Side-chain changes in a minibinder against a DUF4304 domain-containing protein

The target is a DUF4304 domain-containing protein from Eubacteriales.

Target sequence: MDKKIFKKALEEVFRKFGFQYESNAFYHDDGSIITVITLQKSNFSNSFYINFGFLIKEESPDMIYPKEYDSDVFGRFTLELNGECCQSIDLDTVIIDDLLSAVTQFMNINIKPVLEGCLAKYFEINPKAVHTMSLRAKKYFKFNLNSSGNR

Starting binder sequence: MAEFKLIKETEKEIIYEVKYKGKEFKAIYRKLPNTPNLQFYKKDGKYKPATFKELLSDDDFYEVIDATLERVV

Modelled complex:
Amino acid sequence: MDKKIFKKALEEVFRKFGFQYESNAFYHDDGSIITVITLQKSNFSNSFYINFGFLIKEESPDMIYPKEYDSDVFGRFTLELNGECCQSIDLDTVIIDDLLSAVTQFMNINIKPVLEGCLAKYFEINPKAVHTMSLRAKKYFKFNLNSSGNR
Amino acid sequence: MAEFKLIKETEKEIIYEVKYKGKEFKAIYRKLPNTPNLQFYKKDGKYKPATFKELLSDDDFYEVIDATLERVV
Repeated sequence: MDKKIFKKALEEVFRKFGFQYESNAFYHDDGSIITVITLQKSNFSNSFYINFGFLIKEESPDMIYPKEYDSDVFGRFTLELNGECCQSIDLDTVIIDDLLSAVTQFMNINIKPVLEGCLAKYFEINPKAVHTMSLRAKKYFKFNLNSSGNR
Repeated sequence: MAEFKLIKETEKEIIYEVKYKGKEFKAIYRKLPNTPNLQFYKKDGKYKPATFKELLSDDDFYEVIDATLERVV
């Protein structure tokens, strides 16, 4: 698959979820949380990764265009391709329809709840993410191992 | 692939030494009652705290974080 075709196809998926392309990344702002999606080329093969981050605006009001590593919560897309879960997208072998279906599925399960204002749902699906979440984000959510998550 | 060596495990923390692509780190998991935390230290003469911004500049370090979480959580 050509790199330009790959990026354009993913741009169309992310735009359907309300993302806008700016400063070499895709951004969505629901009013409280900025969601960033970046495409990262592998240094070792003709492959890409899709990375994401959630930034709490109240805790970082000056940061308009964060990258995933600037975010309070971060992760990498895990895609179901050819019956296997993978994070690396091999442009030499990937079938575009399979890629778009897998990316849309990840968006619907993991990202869309946050775009709709429910970051707590993300942590229900990905409970280990709390261990690398920033301290200010933990304070903001009043995170407590003895209580249900906020929102 | 990263290599992990368990250094310490107590009620309060788990510490691994991590070797990854010729670099040395410590992974420190703090078992805080309300705010559990995973932090990495990078060896530059001495071990110093490393930010995720520094760590994730390497695209393979996502796998190191995931593998560490599997060991400590």

Every structure and binding effect described here is a computed prediction, and none has been measured.

What happens if the starting binder takes Leu56Gly, in its first helix? It comes out far behind in the prediction. Leucine rests against the target's Tyr69 and Phe74, while the glycine variant has no reliable placement. Glycine probably both strips a hydrophobic contact from those rings and loosens the helix. The starting design remains the template, the best so far, on which each round builds.

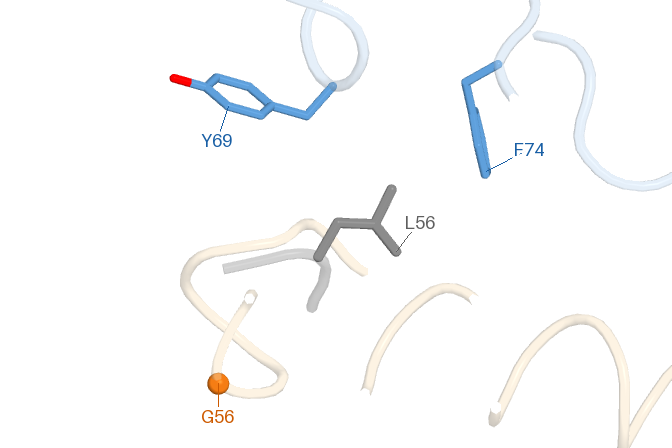
Leu56Gly overlaid on the template's pose near target Tyr69 and Phe74, with the old side chain gray, the new orange and target residues blue. In every panel, a dashed line is a polar contact in that particular model; the text counts only contacts that most of the models share.

How about Pro36Val, in the binder's fourth strand? The prediction puts this far behind the template. Proline only grazes target Lys138, and with valine the binder finds no dependable position. So faint a contact hardly explains the loss, though a branched side chain may fit poorly here.

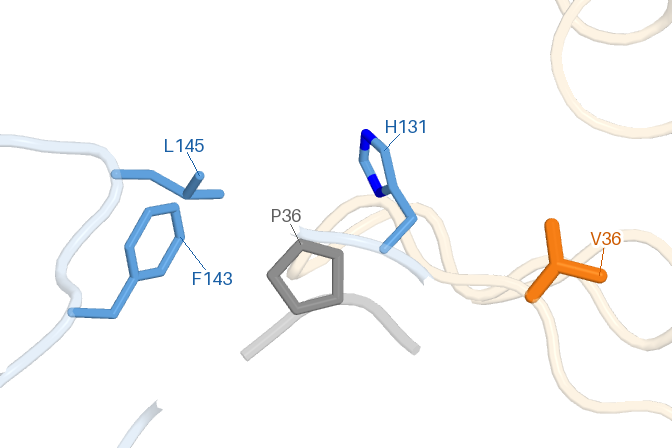
Pro36Val overlaid on the template's pose, with target His131, Phe143 and Leu145.

What does Asp59Glu do in the loop between the binder's helices? It comes out ahead in the prediction and becomes the template. Aspartate touches target Tyr49 and hydrogen-bonds through its backbone to Arg76. Glutamate keeps both, adds hydrogen bonds to the target's Ser42, Tyr49 and Asn43 backbone, and lies against Phe44. One extra carbon seems to bring the same charge within reach of these polar partners, outweighing a lost contact between binder Phe52 and target Thr132.

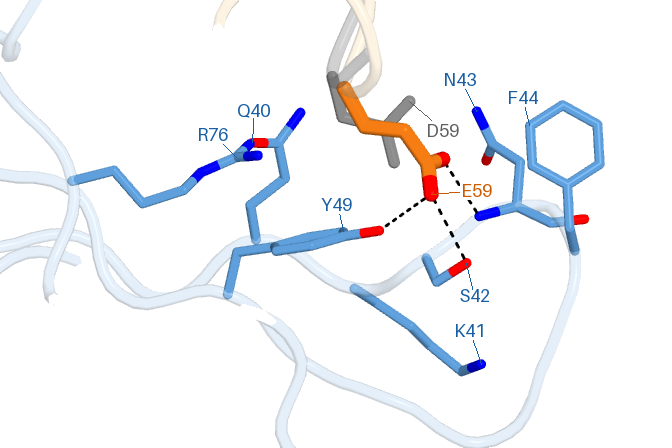
Asp59Glu with target Ser42, Asn43, Phe44, Tyr49 and Arg76.

Where does Tyr62Leu, in the second helix, leave the binder? Far behind in the prediction. Tyrosine lies across target Asn51, Gly75 and Arg76, whereas the leucine version cannot be placed with confidence. A flat ring with a polar tip probably covers this partly polar strand surface better than a shorter, branched group.

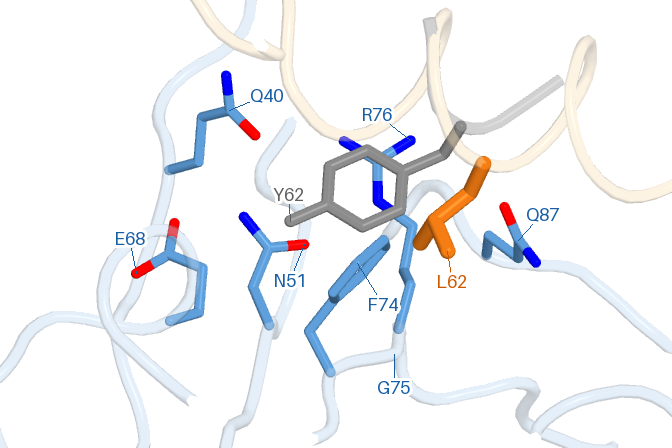
Tyr62Leu overlaid on the template's pose, with target Asn51, Phe74, Gly75 and Arg76.

Now suppose Asn34Arg, in a binder loop, comes with Asn37Gln in the fourth strand: what follows? The pair falls far behind in the prediction. In the template, Asn34 has no steady partner and Asn37 only brushes target His131 and Lys138. The variant's placement is uncertain. Arginine might be unwelcome near the target's lysines, but the two changes cannot be separated.

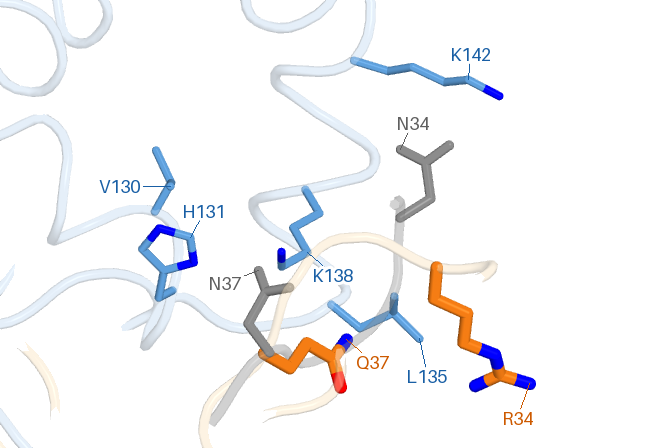
Asn34Arg and Asn37Gln overlaid on the template's pose, with target His131, Lys138 and Lys142.

What of Asp58Ser in the loop between the helices, together with Val73Glu at the binder's end? In the prediction, this design trails by a wide margin. Aspartate skims target Gln40, and valine sits against Lys128 and His131. After the changes, no trustworthy arrangement emerges. Trading a nonpolar contact for a charge may be costly even beside a lysine, although the serine could also be responsible.

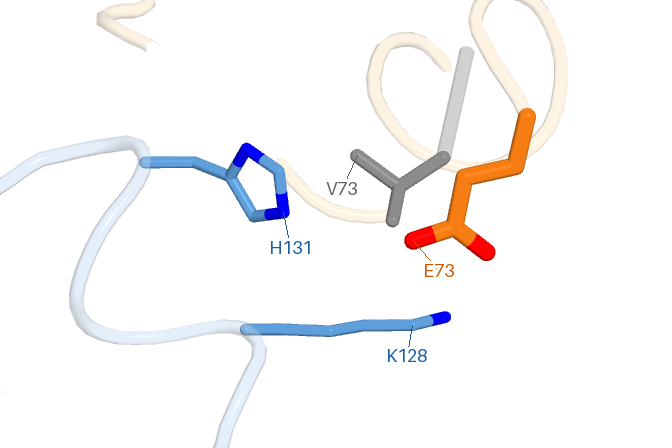
Val73Glu with target Lys128 and His131.

How does the binder fare with Asn34Glu in the loop and Lys53Val in the first helix? It lands far behind in the prediction. Position 34, previously without a steady partner, gains a salt bridge to target Lys142, and valine touches target Tyr69 as lysine does. These contacts do not explain the drop, and neither change is isolated. A new salt bridge alone is no guarantee of progress.

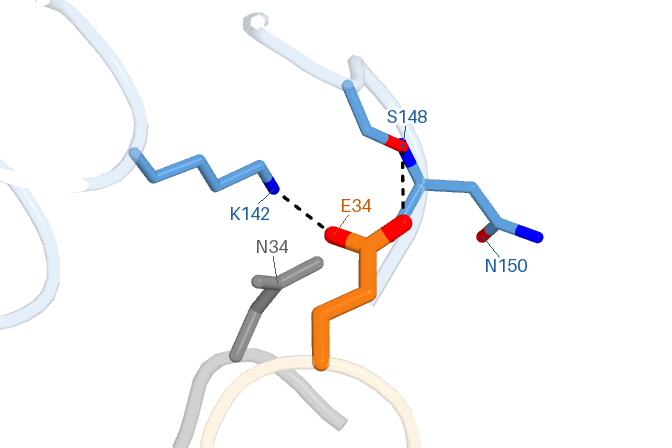
Asn34Glu with target Lys142, Ser148 and Asn150, the old binder overlaid on the new pose.

What if the binder's last residue takes Val73Tyr? The variant comes out behind in the prediction. Tyrosine meets the same target residues as valine, Lys128 and His131, so its bulk brings no new partner. A compact side chain may simply fit better.

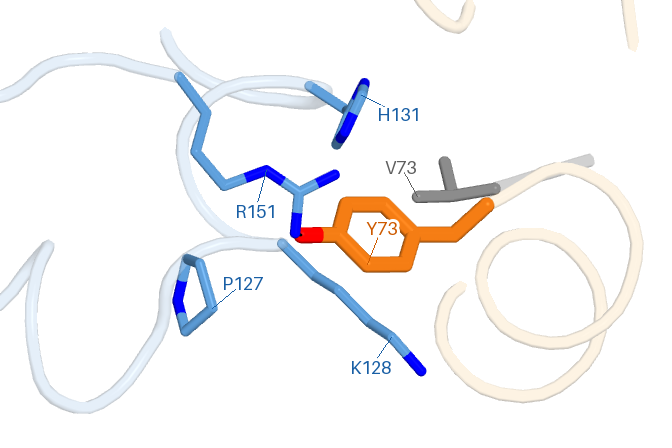
Val73Tyr with target Pro127, Lys128, His131 and Arg151.

And Leu69Phe, in the second helix? The prediction leaves it well behind the template. Both side chains contact target Lys128, His131 and Thr132, so the partners alone give no explanation. The rigid ring may crowd a spot on the target's helix that leucine fills comfortably.

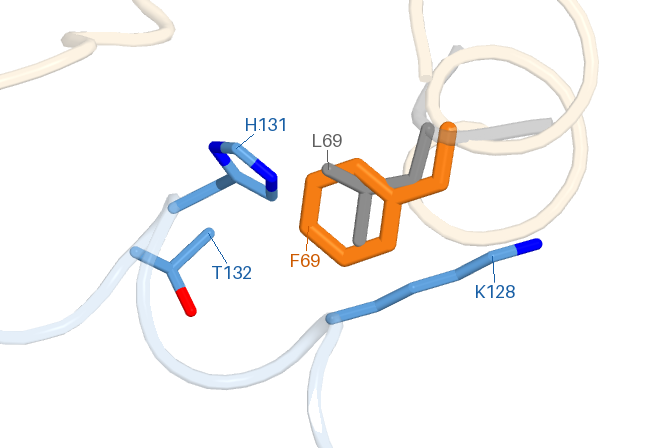
Leu69Phe with target Lys128, His131 and Thr132.

What comes of Ile65Gly, one turn earlier in that helix? This change ends up far behind in the prediction. Isoleucine presses on target Phe74, and without it the complex has no reliable geometry. Glycine probably leaves a gap beside the ring and may weaken the helix too.

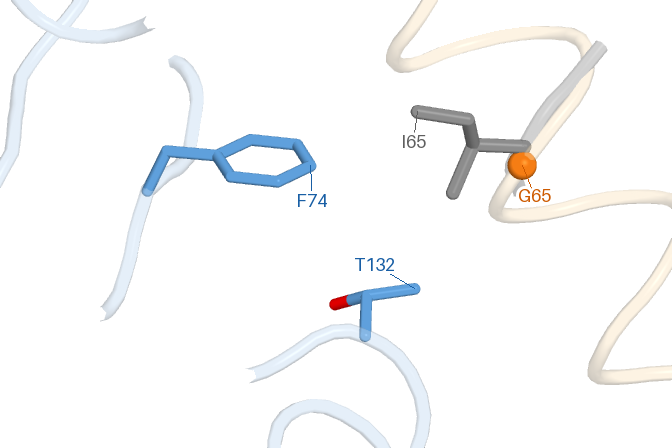
Ile65Gly overlaid on the template's pose, with target Phe74 and Thr132.

How do Ile65Val and Glu70Lys, both in the second helix, perform together? They finish far behind in the prediction. The template has isoleucine against target Phe74 and glutamate in a salt bridge with target Lys128, while the variant cannot be positioned reliably. Valine offers less hydrophobic surface, and lysine replaces an attractive charge with a repulsive one. Either or both could account for the result.

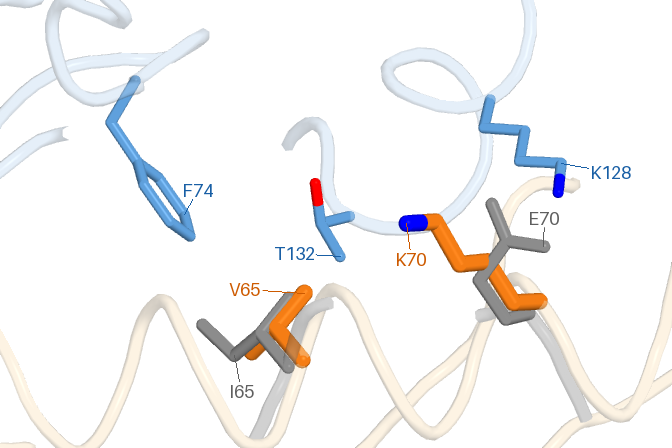
Ile65Val and Glu70Lys overlaid on the template's pose, with target Phe74, Lys128 and Thr132.

What is the effect of Tyr29Asn, in the binder's third strand? It drops far behind in the prediction. Tyrosine leans on target His131, but with asparagine the binder's position becomes doubtful. The short amide probably cannot replace the reach and broad surface of the ring.

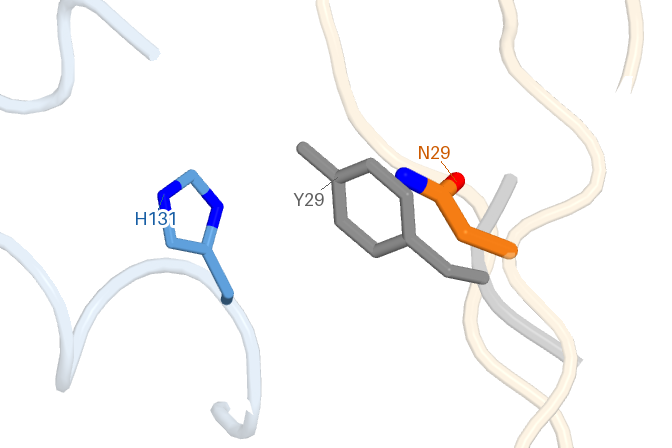
Tyr29Asn with target His131.

Where does Lys53Tyr, in the first helix, stand? Once computed, it is far behind the template. Lysine lies along target Tyr69, and the tyrosine variant settles into no convincing arrangement. With the earlier valine design in mind, a long, flexible, positively charged side chain may suit this spot, though only this round tests the position alone.

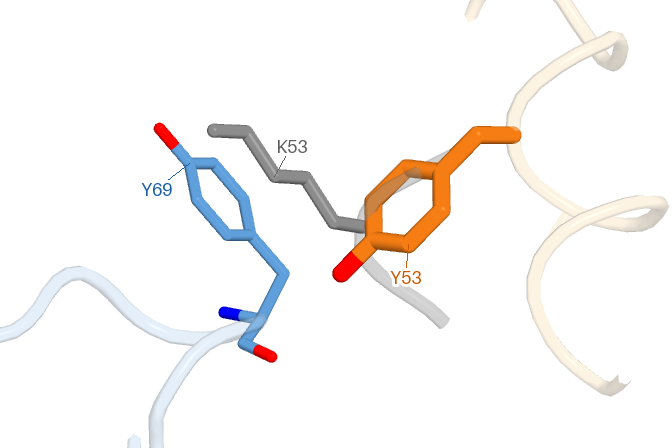
Lys53Tyr overlaid on the template's pose, with target Tyr69.

What does Pro36Gly bring to the fourth strand? The design moves ahead in the prediction and is the new template. Where proline only grazes target Lys138, glycine makes backbone hydrogen bonds to both His131 and Lys138, and binder Asn37 gains a contact with target Leu135. Unlike proline, glycine has a backbone NH, and unlike valine, it has no side chain to accommodate. That may let the main chain approach the target closely.

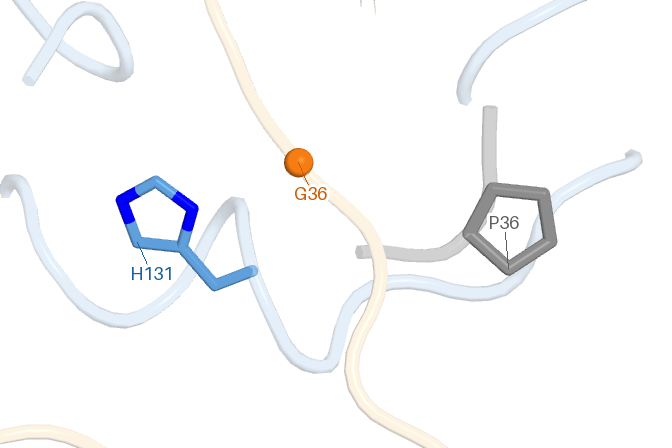
Pro36Gly with target His131, the old binder overlaid on the new pose.

How does Val73Ser play out at the end of the binder? It comes out far behind in the prediction. Serine touches target His131 as valine does, but binder Asn37 loses a hydrogen bond to target Lys138, and binder Leu38 loses contact with target Thr132. The link to those losses is unclear. Taken with the glutamate and tyrosine variants, the result suggests a preference for a compact nonpolar group.

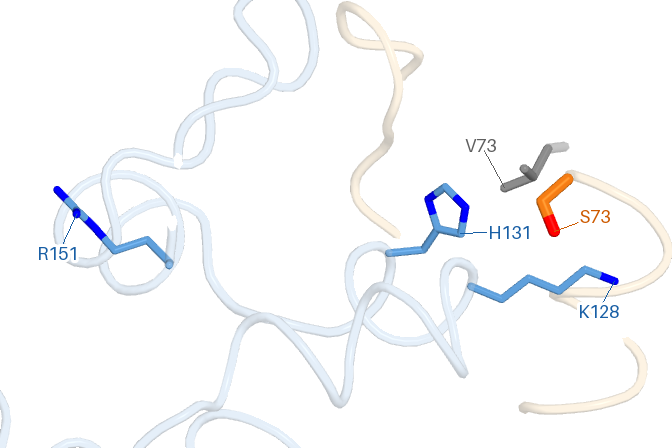
Val73Ser with target Lys128, His131 and Arg151.

What about Asn34Glu in the loop, paired with Leu38Ile in the fourth strand? The prediction places this pair ahead, and both changes are kept. Asparagine brushes target Ser148, Gly149 and Asn150, whereas glutamate rests on Phe143. Isoleucine retains leucine's contact with target Thr132 but loses its backbone hydrogen bond with His131.

Elsewhere, binder Pro33 meets target Asn144, Thr35 hydrogen-bonds to the backbone of target Val130, and the Ser57 backbone bonds to target Gln40. Binder Asn37 lets go of target Leu135 and Lys138, and binder Tyr62 leaves target Phe74. The gain may come from this broader resettling, and neither change can take the credit alone. Asn34Glu also appears in a design that falls far behind, so its worth remains uncertain.

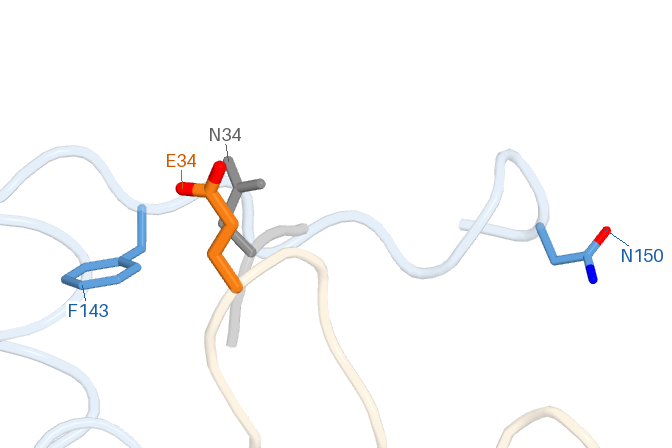
Asn34Glu with target Phe143 and Asn150.

That design is the best overall, carrying Asn34Glu, Pro36Gly, Leu38Ile and Asp59Glu. It comes out far ahead of the start in the prediction, with a confidently modelled interface.

Final binder sequence: MAEFKLIKETEKEIIYEVKYKGKEFKAIYRKLPETGNIQFYKKDGKYKPATFKELLSDEDFYEVIDATLERVV

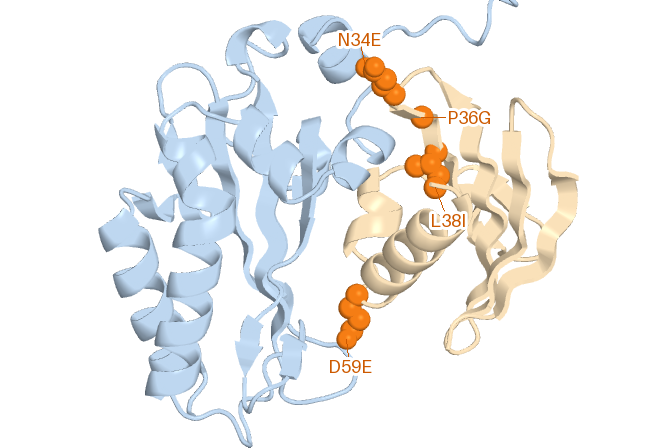
The final complex, with the target pale blue, the binder pale orange and side chains that differ from the start as orange spheres.

What, then, does this target want from a binder? Around the target's Tyr69 and Phe74, the predictions favor hydrophobic cover from binder Leu56 and Ile65, with Lys53 alongside. On the target's strands and neighboring loop, they favor an aromatic Tyr62 over Asn51, Gly75 and Arg76, and a glutamate at binder position 59 long enough to hydrogen-bond with Ser42, Asn43 and Tyr49.

Along the target helix bearing Lys128, His131 and Thr132, the predictions favor the binder's Tyr29 ring, medium or compact aliphatic groups at 69 and 73, and glycine at 36 for backbone hydrogen bonding. Binder Glu70 complements target Lys128, while Glu34 and Ile38 are supported only as a pair. The predictions argue against glycine at the helical contacts 56 and 65, smaller replacements for the tyrosines at 29 and 62, rings at 53, 69 or 73, valine at 36 and serine at 73.